User: The target is a DUF952 domain protein from Agaricales: MVAPTYIYKIVPASTPPPDLLPEALPVSDLDKNDGFLHLSTALQIPGTLKRFFADEERVFILRIVYKDVESVVKWENSKGRTPGGVGEEDMYPHIYNGLRLGKNEIESIMEWVNQQGWESAINKATVEGWFVY

The starting antibody Fv is: VH: EVQLVQSGAEVKKPGESLKISCKGSGYTFTKYNTGWVRQMPGKGLEWMGLIVPDLDDTEYSPSFQGQVTISADKSITTAYLQWSSLKASDTAMYYCARPGSGGRGRSLSWGQGTLVTVSS VL: DIVMTQTPLSSPVTLGQPASISCRSSQSLERYEGSNLLSWLQQRPGQPPRLLIYEADDRASGVPDRFSGSGAGTDFTLKISRVEAEDVGVYYCMQSFETIRTFGGGTKVEIK

This is the structural model for those sequences.
Amino acid sequence: MVAPTYIYKIVPASTPPPDLLPEALPVSDLDKNDGFLHLSTALQIPGTLKRFFADEERVFILRIVYKDVESVVKWENSKGRTPGGVGEEDMYPHIYNGLRLGKNEIESIMEWVNQQGWESAINKATVEGWFVY
Amino acid sequence: EVQLVQSGAEVKKPGESLKISCKGSGYTFTKYNTGWVRQMPGKGLEWMGLIVPDLDDTEYSPSFQGQVTISADKSITTAYLQWSSLKASDTAMYYCARPGSGGRGRSLSWGQGTLVTVSS
Amino acid sequence: DIVMTQTPLSSPVTLGQPASISCRSSQSLERYEGSNLLSWLQQRPGQPPRLLIYEADDRASGVPDRFSGSGAGTDFTLKISRVEAEDVGVYYCMQSFETIRTFGGGTKVEIK
């Protein structure tokens, strides 16, 4: 597996990112409890949306340049172990930087709309060249 | 080798203030949350709140909001629980607890407990 | 707050026989990486609590394999395959799905 170009974070529309990004966005309970930021590759985003965001009308997808943060990323499975390598299916990119995700980390943001599933939004972002591994 | 060492037992009267401590060692204090748990005599466990040192953020269970103060001194790797005015109903065992590295619950370290007795 | 409902309240068991403890949460404890954020704790008489099981089914370090956890979503079970005298105490489920954790009411395991 090769390292991704980008890693992504899903933000529900109920807590939209502001137009002017702060040093750090508000931290979710999951990230706060875990002490690291949970992110996903482009290969992992569709499954996460289908399982956990099926009832959301809209989300914001935050895009982060992997190379800019790779020194603080650990690839861990859902149990916090590292049996696989970078980019493997059950290995997730976790940012250990003190829970900061804001203007210095986020490269761009795209709003996705749920239209009887996320496939339309995913396909549009992929065709436009924004949503890539 | 993770250790949470709590301050000793306290016997107090209603209306007195109190600050009890939990010193962490064997880990990087600022990379872990520290929580406080109450256990009233003969009763179960109650999560009171926690401090998130990376955010300088303290969160409280609703029933404890405004009733106690949780704080930390990062320079001596110590978390605190304090009351400005104790009540007899504050009589309980108080534990500090530290969730595991990366927050997944793979470990959960506990202090030995601090017994607080408040009687008139 | 997530309400944790634990049954039974008391589980008297003959030495060497199994024990089973149930925990139900008021909402799903599953996070999108597939983790169920449910722990089981043991509190022996006069001691602090001790972590037995994390993430529903993983044993903490040093916990004997007679302890096992199972379940997902809202329904979880702790099993002790053969109760030993040292297993006497109170067992709690705890959710870590939210920053503010909550506990089940506890189950007292004792030898009859």
């Amino acid at each position: 597996m090769v390292a991704p170009t980008y890693i992504y974070k899903i933000v529900p529309a109920s807590t939209p990112p502001p137009d002017l990004l702060p040093e750090a966005l508000p931290v979710s309970d999951l990230d706060k409890n875990d002490g690291f930021l949970h992110l996903s590759t482009a290969l992992q985003i569709p499954g996460t949306l289908k399982r956990f965001f099926a009832d959301e009308e809209r989300v914001f997808i935050l895009r982060i340049v992997y190379k800019d943060v790779e020194s603080v990323v650990k690839w861990e499975n859902s149990k916090g172990r590292t049996p696989g390598g970078v980019g493997e299916e059950d290995m997730y990119p976790h940012i250990y930087n003190g829970l900061r995700l804001g203007k210095n980390e986020i490269e761009s943001i795209m709003e996705w709309v749920n239209q009887q599933g996320w496939e339309s939004a995913i396909n549009k972002a992929t065709v436009e060249g924004w949503f890539v591994y | 080798e993770v250790q949470l060492v709590q301050s000793g037992a306290e016997v107090k009267k209603p209306g007195e203030s109190l600050k009890i401590s939990c010193k962490g060692s064997g880990y990087t204090f600022t990379k872990y949350n520290t929580g406080w748990v109450r256990q009233m005599p003969g009763k179960g466990l109650e999560w009171m709140g926690l401090i998130v040192p990376d955010l300088d953020d303290t969160e409280y269970s609703p029933s404890f909001q405004g009733q106690v103060t949780i704080s930390a001194d990062k320079s001596i790797t110590t978390a605190y629980l304090q009351w400005s005015s104790l009540k007899a109903s504050d009589t309980a065992m108080y534990y500090c607890a530290r969730p595991g590295s990366g927050g997944r619950g793979r470990s959960l370290s506990w202090g030995q407990g601090t017994l607080v007795t408040v009687s008139s | 707050d997530i309400v944790m409902t634990q049954t039974p309240l008391s589980s008297p068991v003959t030495l060497g026989q199994p024990a089973s403890i149930s925990c139900r949460s008021s909402q799903s404890l599953e996070r999108y990486e597939g983790s169920n954020l449910l722990s089981w704790l043991q509190q022996r008489p006069g001691q602090p609590p001790r972590l037995l099981i994390y993430e529903a089914d993983d044993r903490a370090s040093g916990v004997p394999d007679r302890f096992s956890g199972s379940g997902a979503g809202t329904d979880f079970t702790l099993k002790i395959s053969r109760v030993e005298a040292e297993d006497v105490g109170v067992y709690y489920c705890m959710q870590s799905f939210e920053t503010i954790r909550t506990f089940g009411g506890g189950t007292k395991v004792e030898i009859k």

Where is the site?

Expert: It spans helical residues around Asp29–Asp34 and Thr48–Phe52, the Ser78–Pro83 loop, and nearby residues including His38, His94 and Leu99. Every structure and outcome here is computed, not measured. Numbering is sequential along each chain. Antibody residues are marked heavy or light, and the rest are the target's.

User: The start has no reliable pose to read contacts from. Would light T99N, in CDR-L3, tighten or loosen the grip?

Expert: Loosen it, by prediction. The pose stays uncertain, so contacts cannot say why.

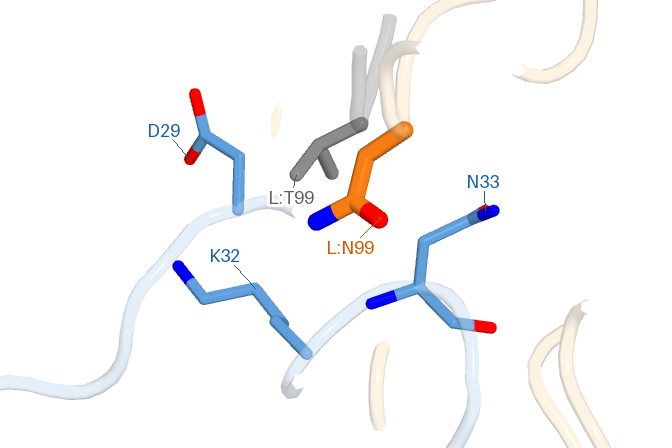
Light T99N near target Asp29, Lys32 and Asn33, with the old side chain gray, the new orange and the target blue. Only one of the repeated predictions is pictured each time, with dashes for its possible hydrogen bonds; the text goes by what most predictions agree on, which may be fewer bonds.

User: Briefly: light D57S, in CDR-L2, and binding?

Expert: Impairs it, as modelled. A negative charge goes, but no dependable pose shows its role.

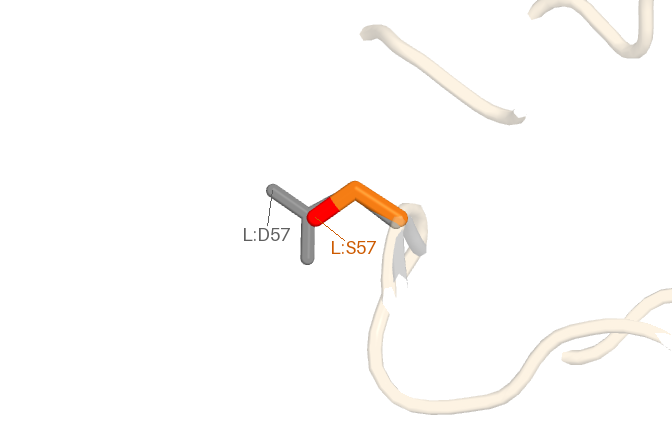
Light D57S, with no target residue close enough to draw.

User: Give me a call on heavy G102Y/light R101L, in the CDR3 loops: keep, cut, or indifferent?

Expert: Cut; predicted binding worsens. Again no settled pose explains it, and the start remains the current lead.

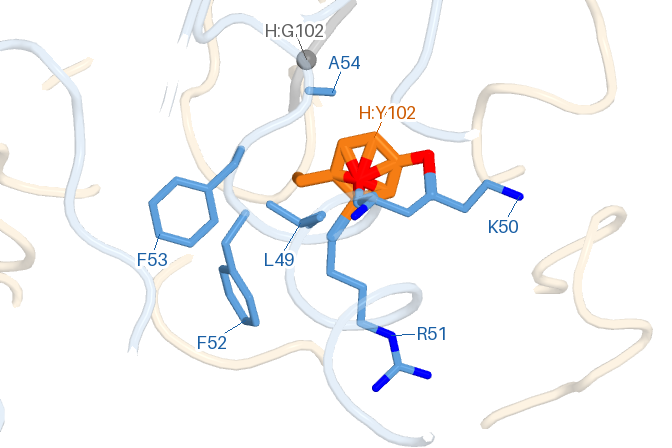
Heavy G102Y near target Leu49 through Ala54.

User: Tighter or looser after heavy D54L/G103E, in CDR-H2 and CDR-H3?

Expert: Far tighter, by prediction, making this variant the current lead. A credible pose appears: heavy Leu54 rests against Gly35, Gly98 and Leu99, while heavy Glu103 forms a salt bridge with Lys74 and a backbone hydrogen bond to Glu76. Leucine plausibly suits that nonpolar patch and glutamate the lysine, though their contributions are not separated here.

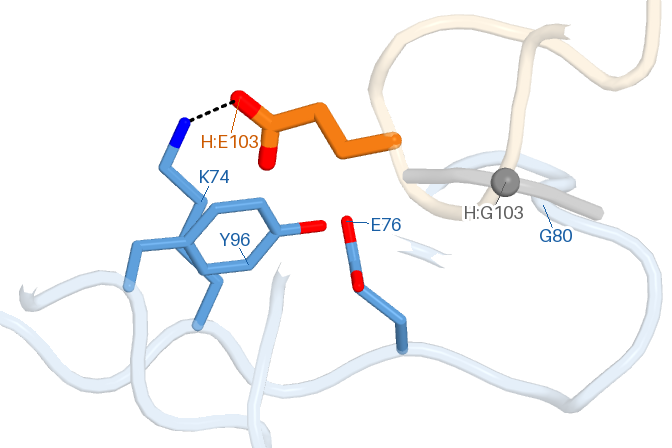
Heavy G103E near target Lys74, Glu76 and Tyr96.

User: Would heavy E103R, replacing that partner of Lys74, tighten or loosen the grip?

Expert: Loosen it, in the model. Arginine puts a positive charge beside Lys74, probably turning attraction into repulsion.

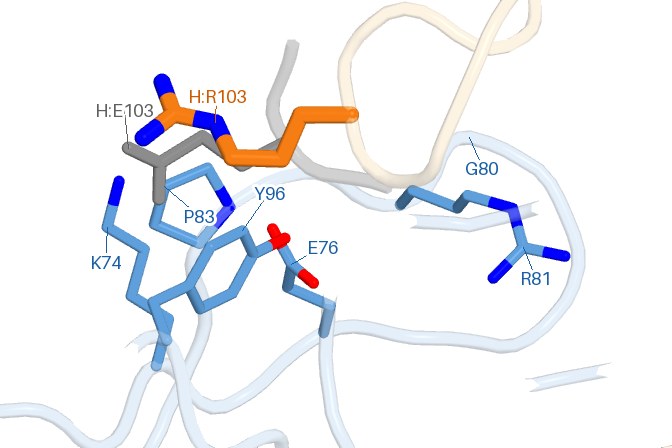
Heavy E103R near target Lys74, Glu76 and Arg81.

User: Light Ser35, in CDR-L1, grazes Ser78 and Lys79, and light Thr99 hydrogen-bonds to Asp29. Briefly: light S35Q/T99Y and binding?

Expert: Impairs it greatly, as computed. Light Gln35 meets Ser78, and light Tyr99 lies against Asp29 and Lys32 without the hydrogen bond. Light Asp58 also loses its salt bridge to Lys79. Either larger side chain may be displacing its neighbours.

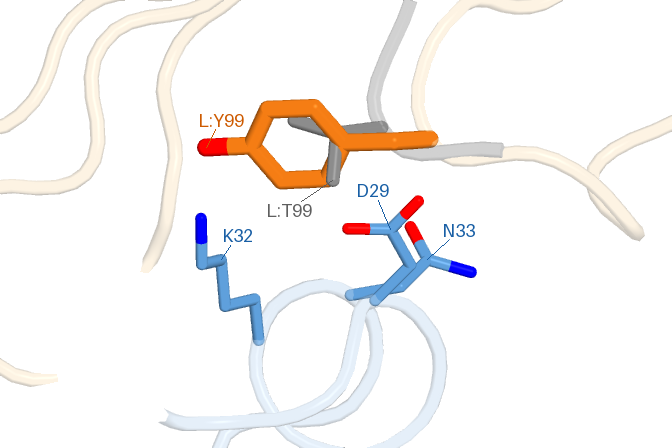
Light T99Y near target Asp29, Lys32 and Asn33.

User: Heavy Arg106, in CDR-H3, hydrogen-bonds to the Ser78 backbone. Your call on heavy R106E/light T99V, which also replaces that threonine?

Expert: Indifferent; predicted binding is about flat, so the current lead stays. Heavy Glu106 makes no lasting contact, while light Val99 touches Asp29 and Lys32 and bonds to Asp29 through its backbone. Gains may offset losses.

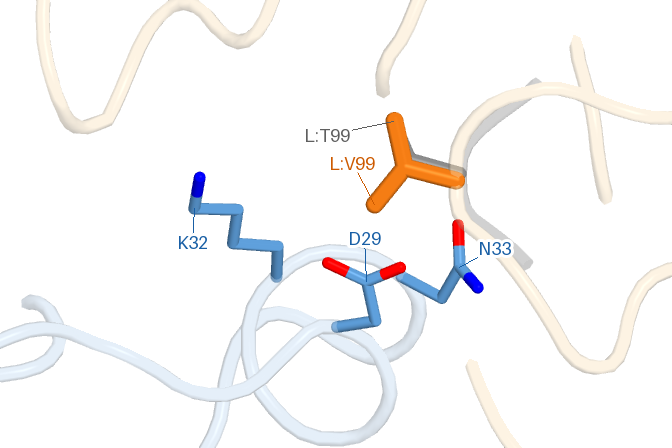
Light T99V near target Asp29, Lys32 and Asn33.

User: In the CDR1 loops, heavy Asn33 hydrogen-bonds to the Lys32 backbone, and light Tyr32 nestles against Thr48, Phe52 and Phe53. Tighter or looser after heavy N33S/light Y32L?

Expert: Far looser, by prediction, and the pose becomes unreliable. Serine may be too short for the hydrogen bond, or leucine a poor substitute for a ring among phenylalanines. Either could be responsible.

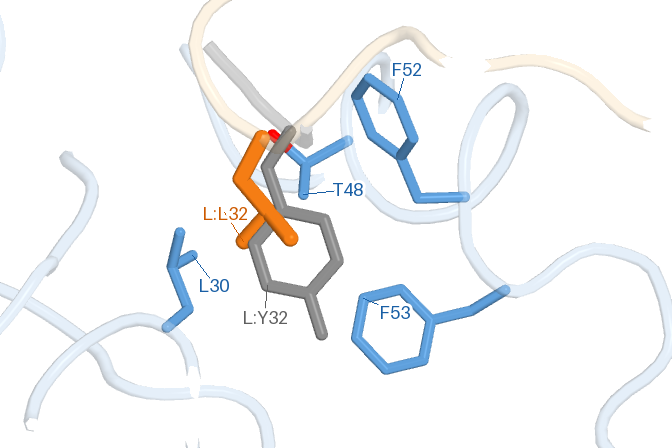
Light Y32L near target Leu30, Thr48, Phe52 and Phe53.

User: Heavy Pro99, in CDR-H3, has no stable target contact, while light Thr99 bonds to Asp29. Would heavy P99Q/light T99V tighten or loosen the grip?

Expert: Loosen it sharply, in the model. Heavy Gln99 only brushes target Asn33, light Val99 behaves as before, and heavy Arg106 now sits near the like-charged Arg81. Since an earlier variant with this valine holds level, suspicion falls on losing proline, which may shape the loop, though neither substitution appears alone.

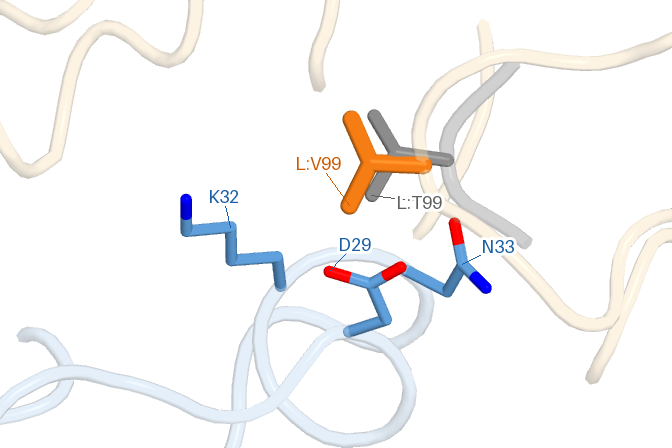
Light T99V near target Asp29, Lys32 and Asn33.

User: Heavy Asp57, in CDR-H2, forms a salt bridge with Lys32, and light Glu98, in CDR-L3, skims target Asp29 and Asn33. Briefly: heavy D57E/light E98R and binding?

Expert: Improves it, as modelled, and both substitutions join the current lead. Heavy Glu57 keeps the salt bridge. The backbone of light Arg98 hydrogen-bonds to target Asn33, and that of light Thr99 to Asp29. Removing a negative charge near Asp29 may let the loop settle, though the longer heavy-chain acid could also contribute.

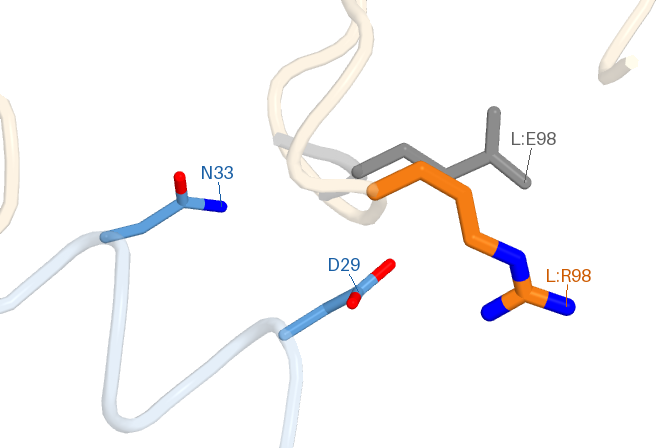
Light E98R near target Asp29 and Asn33.

User: Light Glu30, in CDR-L1, leans on Phe52, and light Arg98 has that bond to target Asn33. Light E30L/R98A: keep, cut, or indifferent?

Expert: Indifferent; computed binding hardly moves, and the current lead stands. Light Leu30 still meets Phe52, while light Ala98 scarcely reaches target Asp29 and Asn33, and both new backbone bonds disappear. Perhaps leucine compensates, or those bonds matter little.

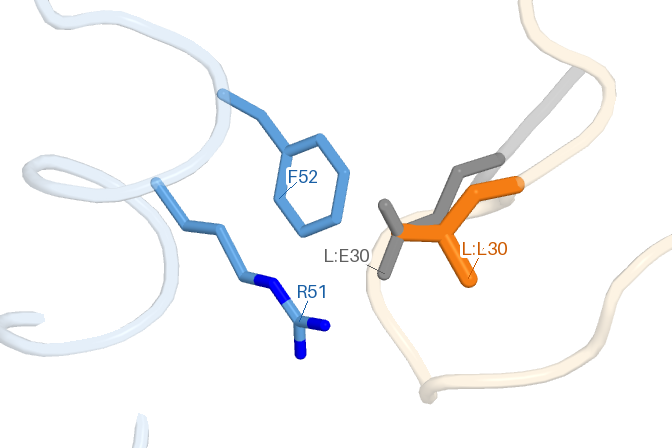
Light E30L near target Arg51 and Phe52.

User: Heavy Leu54 now touches Gly35 and Leu99, and heavy Ser101, in CDR-H3, grazes Asp34. Tighter or looser after heavy L54D/S101L?

Expert: Much looser, by prediction. Heavy Asp54 touches only Gly98, and heavy Leu101 grazes Asp34 as serine does. The likelier cause is a charge replacing leucine on the nonpolar patch, although a greasy side chain beside Asp34 may also cost something.

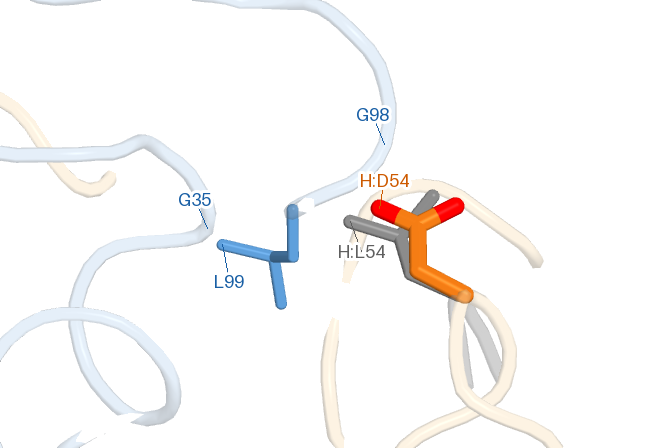
Heavy L54D near target Gly35, Gly98 and Leu99.

User: Light Arg31, in CDR-L1, lies against Leu30 and forms a salt bridge with Asp34. Would light R31T tighten or loosen the grip?

Expert: Tighten it, as computed, and this variant becomes the current lead. Light Thr31 keeps the Leu30 contact, heavy Arg106 takes over the salt bridge with Asp34, and heavy Leu54 regains Gly98. The smaller residue probably makes room for the other arginine, so Asp34 still has a partner.

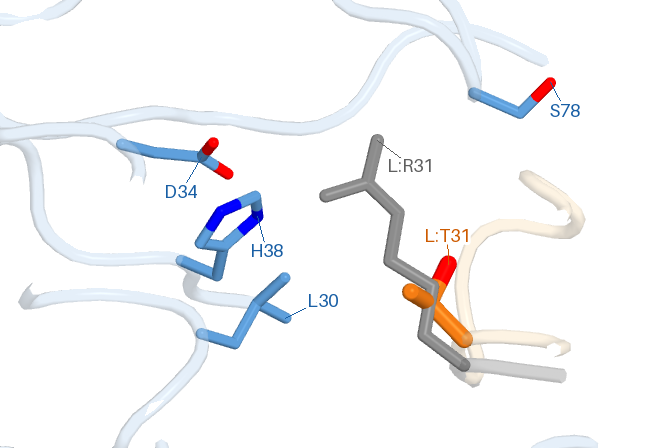
Light R31T near target Leu30, Asp34, His38 and Ser78.

User: Light Phe97, in CDR-L3, just brushes target Asp29 and Asn33, and light Thr99 bonds to Asp29 through both backbone and side chain. Briefly: light F97Y/T99H and binding?

Expert: Impairs it severely, in the model. Light Tyr97 stays marginal. Light His99 presses on Asp29 and Lys32, keeping only the backbone bond. CDR-H3 gains contacts, but heavy Val52 loses Lys32, and heavy Leu54 loses Gly35 and Gly98. As with tyrosine, a ring at light position 99 may crowd the neighbouring CDR-H2.

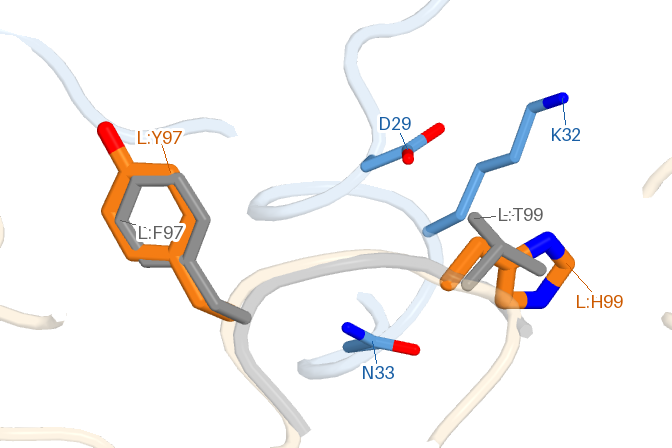
Light F97Y/T99H near target Asp29, Lys32 and Asn33.

User: Heavy Arg104, in CDR-H3, hardly reaches Arg81, while light Asp58, in CDR-L2, forms salt bridges with Lys79 and Arg81. Your call on heavy R104Y/light D58Y?

Expert: Indifferent; predicted binding is about the same, so neither is carried forward. Heavy Tyr104 grazes Gly80. Light Tyr58 lies along Lys79 and Arg81 and hydrogen-bonds to Lys79, which also loses its salt bridge to light Asp57. The ring's packing may make up for the missing charge pairs.

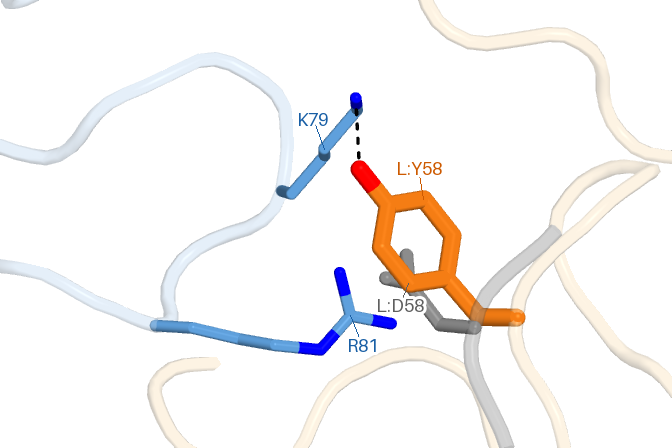
Light D58Y near target Lys79 and Arg81.

User: Heavy Gly105, in CDR-H3, skims Lys79 and Arg81. Light Glu33, in CDR-L1, sits against His38, Tyr92 and His94, hydrogen-bonding to both histidines and, through its backbone, to Ser78. Tighter or looser after heavy G105Y/light E33Y?

Expert: Far looser, as modelled. Heavy Tyr105 finds no lasting contact. Light Tyr33 touches Leu30 and Tyr92 and still bonds to His38 and Ser78, but loses His94. Glutamate probably fits the histidine pair better, and the heavy loop may also need glycine's flexibility.

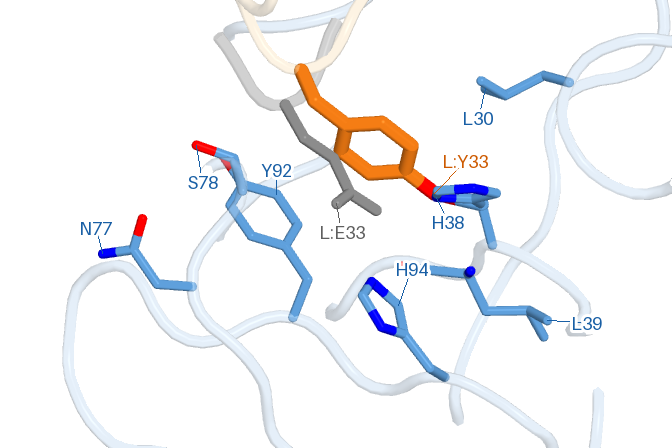
Light E33Y near target Leu30, His38, Ser78, Tyr92 and His94.

User: Which variant ranks best overall?

Expert: The one carrying heavy D54L/D57E/G103E and light R31T/E98R, with a confident modelled interface and far better predicted binding than the start: VH: EVQLVQSGAEVKKPGESLKISCKGSGYTFTKYNTGWVRQMPGKGLEWMGLIVPLLDETEYSPSFQGQVTISADKSITTAYLQWSSLKASDTAMYYCARPGSGERGRSLSWGQGTLVTVSS VL: DIVMTQTPLSSPVTLGQPASISCRSSQSLETYEGSNLLSWLQQRPGQPPRLLIYEADDRASGVPDRFSGSGAGTDFTLKISRVEAEDVGVYYCMQSFRTIRTFGGGTKVEIK

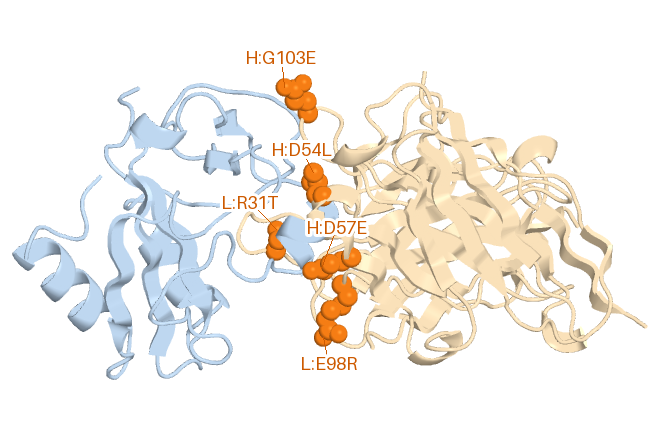
The final complex, with the target pale blue, the antibody pale orange and the side chains that differ from the start as orange spheres.

User: What does this target want from a binder?

Expert: The predictions favor nonpolar contacts surrounded by matched polar ones. Heavy Leu54 and Leu55 cover the patch around Leu99, and light Tyr32 sets a ring against Thr48 and Phe52. Acids meet the target's basic residues and histidines: heavy Glu57 and Glu59 at Lys32, light Asp57 and Asp58 at Lys79, and light Glu33 at His38 and His94. Glutamate also outranks arginine at heavy 103, although in the final model it sits near the like-charged Glu76 without its Lys74 salt bridge.

Along the Asp29–Asp34 helix, they favor compact polar residues: heavy Asn33 at the Lys32 backbone, light Thr99 at Asp29, and light Thr31 at Leu30, leaving Asp34 to heavy Arg106.

They disfavor arginine at heavy 103 or light 31. With less certainty, because the substitutions come in pairs, they also argue against aspartate at heavy 54, rings at light 99 or light 33, and replacing heavy Pro99 or Gly105.